How can a small protein grip a surface where greasy side chains, backbone groups seeking hydrogen bonds and a run of acidic residues lie side by side? This site on an aldehyde-activating protein from Pseudomonadota poses that problem: covering hydrocarbon is favorable, but polar groups stripped of water need new partners.

The target sequence is: MPIVHCHCQTCRKAHAAPYASTAGVKREHFRWLKGLESLSTYESSPGKLRHFCRHCGSHLVAERIAQPHVIVRVATLDDDPELKPEAHIWVSHDVPWLEYDNVCKYLEWQNNV

The starting minibinder, with two strands and two helices, is: QASSRSNAIIAEITKGIKVLYIIAGRSSREDRRLVREVRRRAAEAGASEEAVRELLLLILESQ

Predicted structure:
Amino acid sequence: MPIVHCHCQTCRKAHAAPYASTAGVKREHFRWLKGLESLSTYESSPGKLRHFCRHCGSHLVAERIAQPHVIVRVATLDDDPELKPEAHIWVSHDVPWLEYDNVCKYLEWQNNV
Amino acid sequence: QASSRSNAIIAEITKGIKVLYIIAGRSSREDRRLVREVRRRAAEAGASEEAVRELLLLILESQ
Repeated sequence: MPIVHCHCQTCRKAHAAPYASTAGVKREHFRWLKGLESLSTYESSPGKLRHFCRHCGSHLVAERIAQPHVIVRVATLDDDPELKPEAHIWVSHDVPWLEYDNVCKYLEWQNNV
Repeated sequence: QASSRSNAIIAEITKGIKVLYIIAGRSSREDRRLVREVRRRAAEAGASEEAVRELLLLILESQ
């Protein structure tokens, strides 16, 4: 369950935040227990979904339907995952007013290490 | 209509033997208290996280 901070423009705008803290979770380790009727889903492109609560506006989970995992918005956890962020990704889109930590930075995706 | 605790979203993430919760909704405070209380009582009884989850599901379905 690696945690990364995504600074891409879409994450910043969708979450009204300088970056989104995200973690991939295998689908067999993720389960909706209650309140599916309160979820709304936005399909930003074919097979790419963002799930949020229609009553409070909180974005909770994103996914690509073809992928074996979901992307949890880690800041929505009510429990400490006891993990530290591994990277900042998409720092080429970061905001000029944010000073942040020295965790590994990637201009885009982590695949350029 | 104002949100009730029956409208709250609860999701679970399993991480090894740990269970993490996401609780969201306009009036989610009661659901957070419920989860916290179920876990507290289960810890006092030495119950597993799986037993906590099963009990929580039963309580949530009864609301």

All structures and binding effects here are inferred by computation, and none is an observation. Each mutant is made from and compared with the baseline, the best design so far, and substitutions always refer to the binder.

Thr14, in the first strand, makes a backbone hydrogen bond with target His29. Should the Thr14→Val mutant bind worse than the starting design?

No, it is predicted to bind about as well, so the baseline stays. Valine keeps the bond and adds packing against that histidine, apparently too little to matter.

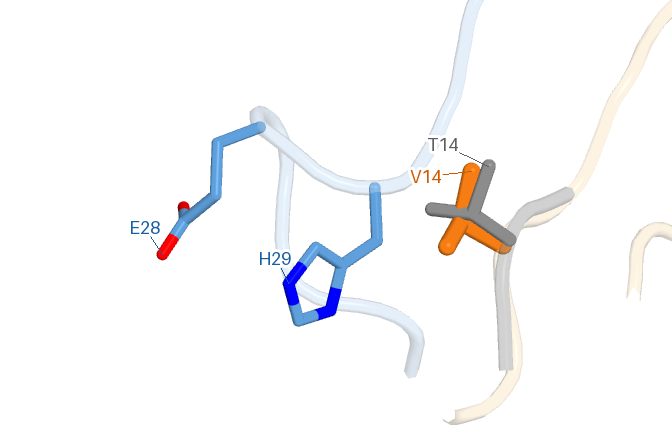
Thr14→Val beside target Glu28 and His29, with the old side chain gray, the new one orange and target residues blue. Here and below, any dashes link polar atoms that lie close in one sampled model; a bond that most other predictions lack is treated as absent in the text.

Ala8 grazes target Lys34 and Gly35; Ile9 nestles among target Trp32, Gly35, Ser38, Leu39, Cys53 and Leu60; Ile22 rests on target Thr76 and Leu77. Does a mutant with Ala8→His, Ile9→Asn and Ile22→Ser gain or lose affinity?

It loses a great deal of predicted affinity and cannot be placed reliably on the target. Replacing two isoleucines with polar residues probably sacrifices hydrophobic burial, though no single substitution can be blamed.

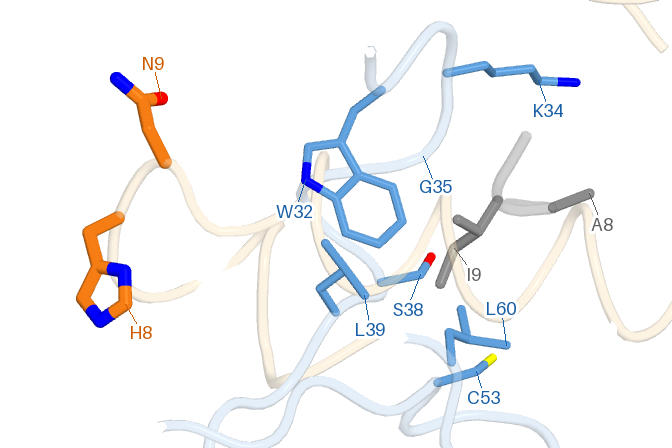
Ile9→Asn and Ala8→His laid onto the earlier design's pose, near target Trp32, Lys34 and Leu39.

Ser6 brushes target Lys34 and Glu37, and Ala11 lies against target Phe30 and Trp32. Glu12 pairs with the backbone of target Arg31 and touches Leu33, while binder Ala24 meets target Leu60. Are Ser6→Glu, Ala11→Glu, Glu12→Phe and Ala24→Ile together expected to increase affinity?

No, a large decrease is expected, with no trustworthy bound structure. A charge forced against aromatic rings at position 11 is one plausible cause, and crowding at position 24 is another.

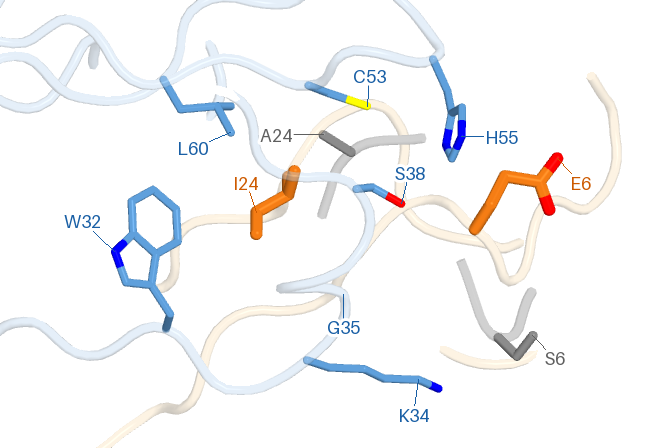
Ala24→Ile and Ser6→Glu, with target residues including Lys34, His55 and Leu60.

Arg5 has a backbone hydrogen bond to target Lys34, Ile13 contacts target Val25, Phe30 and Val72, and Ile22 covers target Thr76 and Leu77. What is the binding verdict on Arg5→Gln, Ile13→Tyr and Ile22→Ser?

The prediction is strongly unfavorable, and no dependable complex emerges. Tyrosine may be too large for its hydrophobic niche, and serine too small and polar for its own.

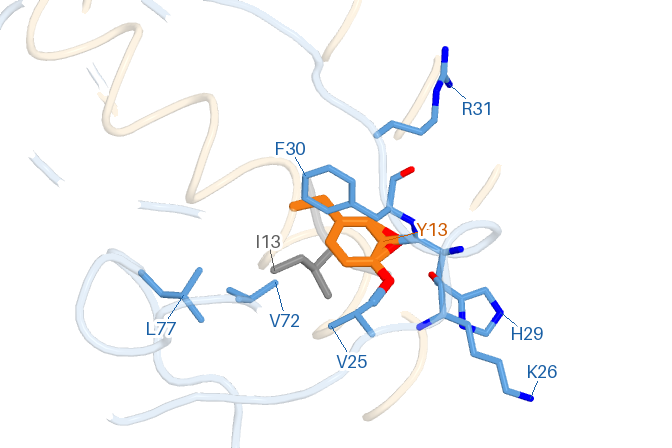
Ile13→Tyr among target residues including Val25, Phe30 and Val72.

Thr14 pairs with target His29, Ile17 has no lasting target contact, and Arg26 leans on target His55 and hydrogen-bonds to its backbone. Should a mutant with Thr14→Val, Ile17→Asn and Arg26→Lys bind worse than the baseline?

No, it is predicted to bind better and becomes the baseline. Val14 adds packing on target His29, while Lys26 still touches target His55 but loses the hydrogen bond. These contacts hardly explain the gain, since valine alone changes little. Asparagine may suit the loop between the strands, but its effect is not isolated.

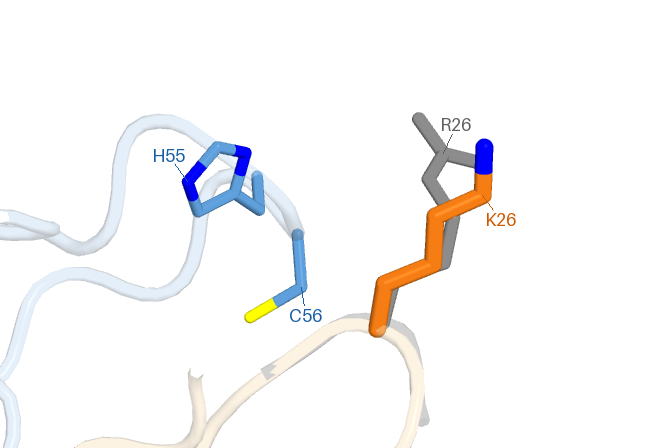
Arg26→Lys beside target His55 and Cys56.

Val14 touches target His29, and Leu20 spans target Met1, Leu77, Asp79 and Pro81. Tyr21 lies on target Leu33, its backbone bonding to target Asp78 and Asp79. Does combining Val14→Thr, Leu20→Val and Tyr21→Ile gain or lose affinity?

The mutant loses affinity in the model. Backbone bonds survive, but these positions give up packing on target His29, Met1, Pro81 and Leu33. Among other shifts, binder Arg32 loses its salt bridge to target Asp78. The shorter side chains at 20 and 21 probably cannot reach far enough.

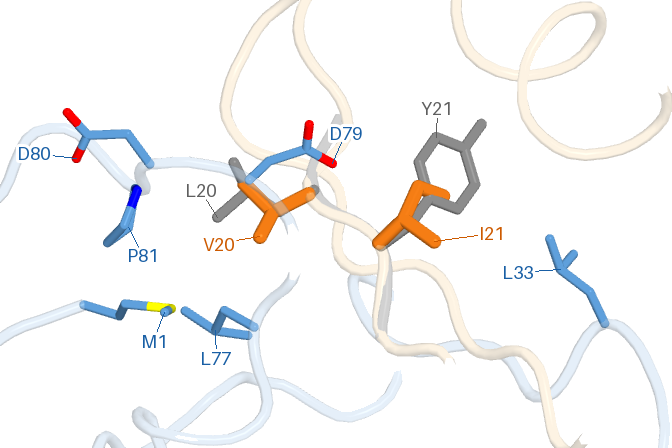
Leu20→Val and Tyr21→Ile, with target residues including Met1, Leu33, Leu77 and Pro81.

Val19, in the second strand, only skims target Asp79. Is Val19→Pro expected to increase affinity?

No, a decrease is expected. Proline keeps the faint contact, while packing shifts along the first strand. Lacking an amide hydrogen and restricted by its ring, proline probably distorts the strand it occupies.

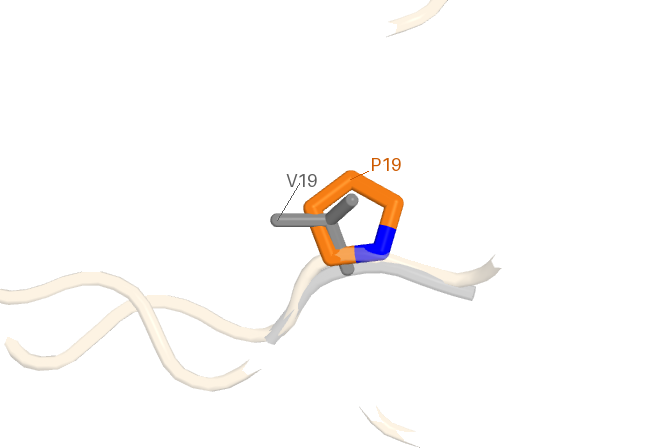
Val19→Pro, with no target residue close enough to be drawn.

Glu61, in the second helix, has no persistent contact with the target. What is the binding verdict on Glu61→Gln?

It is favorable: stronger binding is predicted, and the substitution joins the baseline. Glutamine just brushes target Leu33, but hydrogen bonds appear from binder Arg53 to target Arg31 and from binder Gln63 to target Lys34. Removing the charge may help the helix settle against the target.

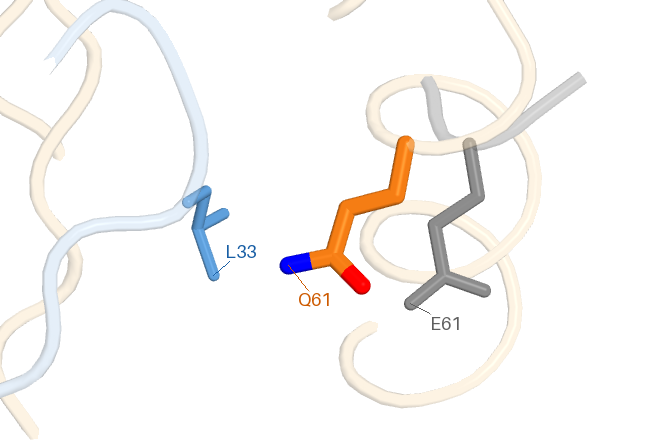
Glu61→Gln beside target Leu33.

Ala11 faces target Phe30 and Trp32, Leu20 and Ile22 share target Leu77, and Gln61 grazes target Leu33. Should a mutant with Ala11→Glu, Leu20→Arg, Ile22→Leu and Gln61→Trp bind worse than the baseline?

Yes, far worse by prediction, with no reliable placement. Two new charges at packing positions are likely costly. Both mutants carrying Glu11 fare badly, which casts suspicion on it without proving the case.

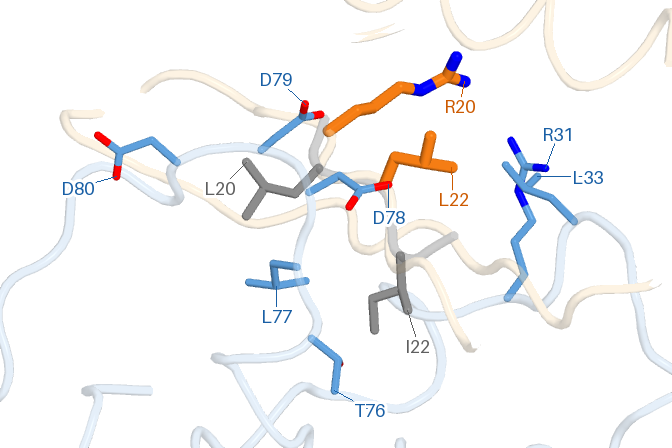
Leu20→Arg and Ile22→Leu, with target residues including Thr76, Leu77 and Asp79.

Ile9 fills the pocket by target Trp32, Val14 meets target His29, Leu20 covers target Leu77 and Pro81, and Arg32 forms a salt bridge with target Asp78. Is affinity gained or lost with Ile9→Tyr, Val14→Asn, Leu20→Phe and Arg32→His?

Computed affinity falls steeply, and the bound arrangement is uncertain. The aromatic rings may crowd spaces suited to aliphatic chains, and the shorter, mostly neutral histidine is unlikely to preserve the salt bridge.

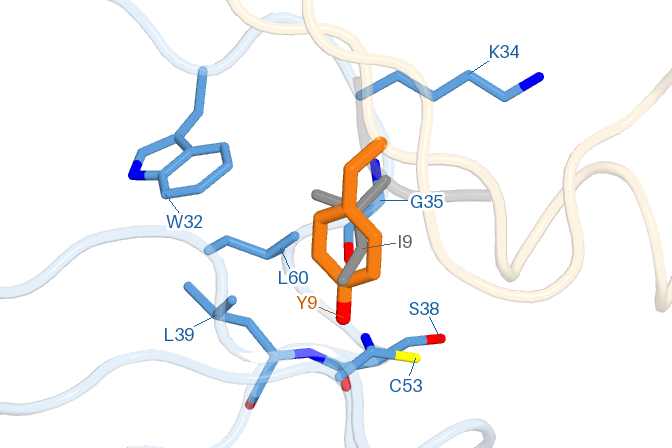
Ile9→Tyr among target residues including Trp32, Leu39, Cys53 and Leu60.

Ala8, in the loop before the first strand, lightly touches target Lys34 and Gly35. Is Ala8→Ile expected to increase affinity?

No, a large decrease is expected. Isoleucine packs against target Lys34, but that lysine loses its salt bridge to binder Asp31, and some packing on target Met1 and Asp78 disappears. A bulky, branched residue here may shift how the whole binder sits.

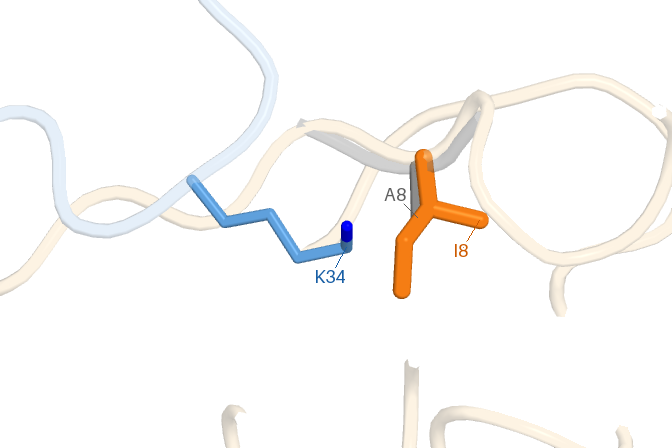
Ala8→Ile beside target Lys34.

Lys18 hydrogen-bonds to the backbone of target Asp80 and lies against target Glu82 in a salt bridge, while binder Ser28, Ala47 and Val52 have no consistent target contacts. What is the binding verdict on Lys18→Arg, Ser28→Thr, Ala47→Leu and Val52→Thr?

Modelled binding is stronger, and all four enter the baseline. Arg18 keeps the lysine's contacts and adds a hydrogen bond to the backbone of target Pro81, although binder Gln63 loses its bond to target Lys34. Arginine's broad array of hydrogen-bond donors plausibly helps, but the other substitutions could contribute through the fold.

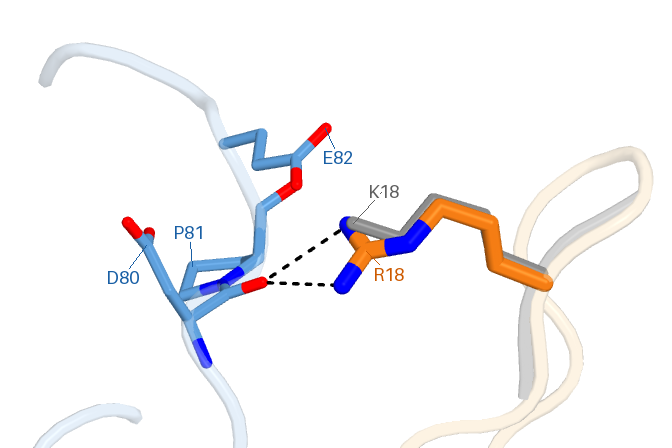
Lys18→Arg beside target Asp80, Pro81 and Glu82.

Ile9 sits in the pocket lined by target Trp32, Leu39, Cys53 and Leu60. Should the Ile9→Trp mutant bind worse than the baseline?

Yes, it is predicted to bind far worse, and no convincing complex is found. This lone substitution suggests that being hydrophobic is not enough. Together with the asparagine and tyrosine mutants, it points to a pocket that selects for both size and nonpolar character.

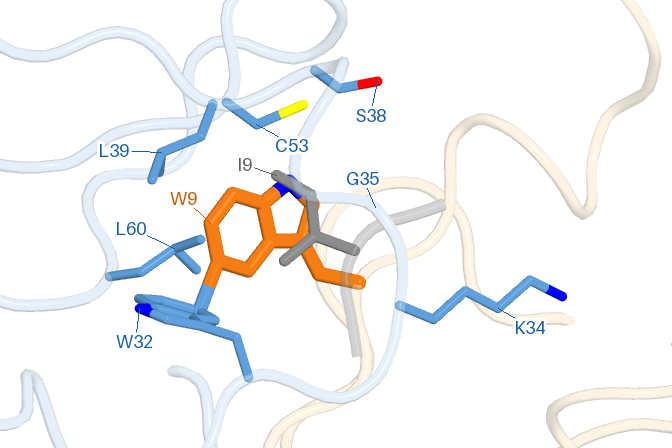
Ile9→Trp among target residues including Trp32, Leu39, Cys53 and Leu60.

Ile10 both packs against and pairs backbones with target Leu33 and Lys34. Does the Ile10→Leu mutant gain or lose affinity?

It loses predicted affinity. Leucine makes the same contacts, so they do not explain the result. Isoleucine branches closer to the backbone and favors strand geometry, which may be the difference.

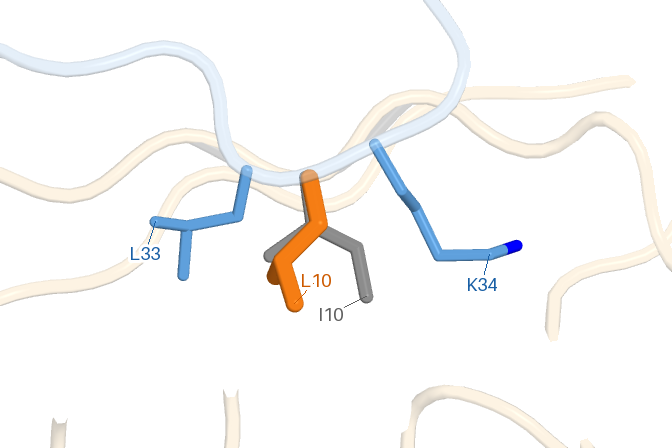
Ile10→Leu beside target Leu33 and Lys34.

Glu12 now rests on target Arg31 and Leu33, holding the arginine by a backbone hydrogen bond and a salt bridge. Is Glu12→Trp expected to increase affinity?

No, a decrease is expected. Tryptophan retains the backbone bond and the packing but cannot form the salt bridge, and its larger surface apparently fails to compensate.

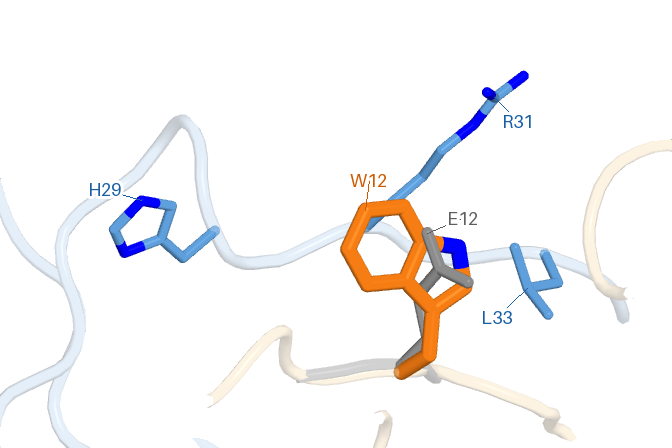
Glu12→Trp beside target His29, Arg31 and Leu33.

Ile13 contacts target Met1, Val25 and Phe30, Val14 pairs with target His29, Ile22 lies on target Thr76 and Leu77, and the backbone of Ile23 bonds to target Asp78. What is the binding verdict on Ile13→Trp, Val14→Gln, Ile22→His and Ile23→Tyr?

Much weaker binding is predicted, with no credible pose. Rings at 13 and 22 may disrupt close aliphatic packing, consistent with the earlier mutants there, though neither position is ever changed alone.

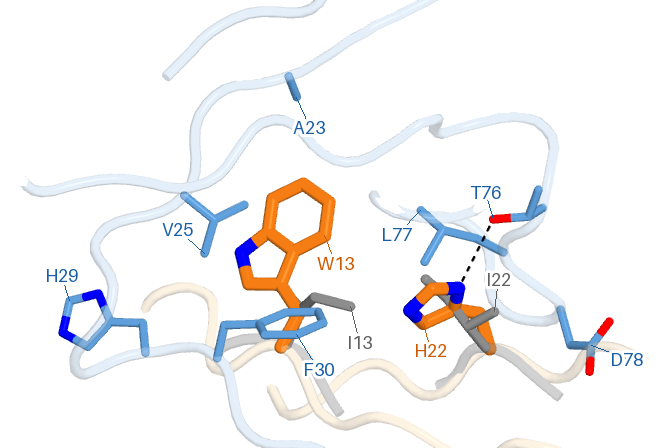
Ile13→Trp and Ile22→His, with target residues including Val25, Phe30, Thr76 and Leu77.

The best design overall carries Thr14→Val, Ile17→Asn, Lys18→Arg, Arg26→Lys, Ser28→Thr, Ala47→Leu, Val52→Thr and Glu61→Gln. It is predicted to bind far better than the start, through a confidently modelled interface.

Its sequence is: QASSRSNAIIAEIVKGNRVLYIIAGKSTREDRRLVREVRRRAAEAGLSEEATRELLLLILQSQ

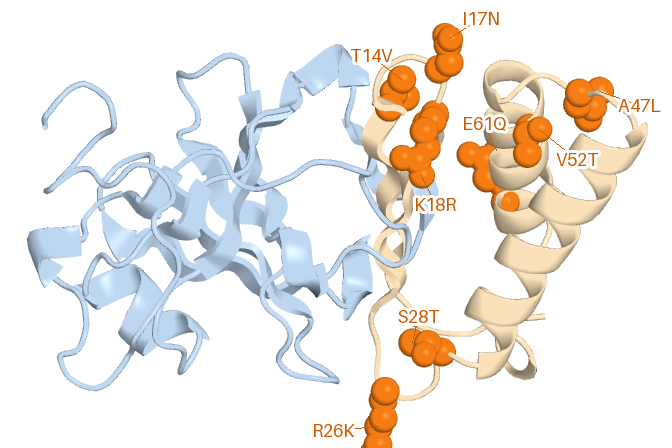
The final complex, with the target pale blue, the binder pale orange and side chains that differ from the start as orange spheres.

The predictions favor a binder whose first strand pairs with the target backbone between His29 and Lys34 and whose second pairs at target Asp78. Closely fitting nonpolar side chains carry the interface. The evidence is clearest for binder Ile9 and Ile10, while combined substitutions suggest keeping a small Ala11, aliphatic Ile13, Leu20 and Ile22, and the reach of Tyr21.

Around this core, the models favor complementary charges: binder Glu12 against target Arg31, binder Asp31 against target Lys34, and binder Arg18, Arg32 and Arg39 against target Glu82, Asp78 and Asp79, respectively. They also prefer neutral glutamine to glutamate at binder position 61. They disfavor large rings or polar groups in place of the core aliphatic residues, bulk at position 8, and proline within the second strand.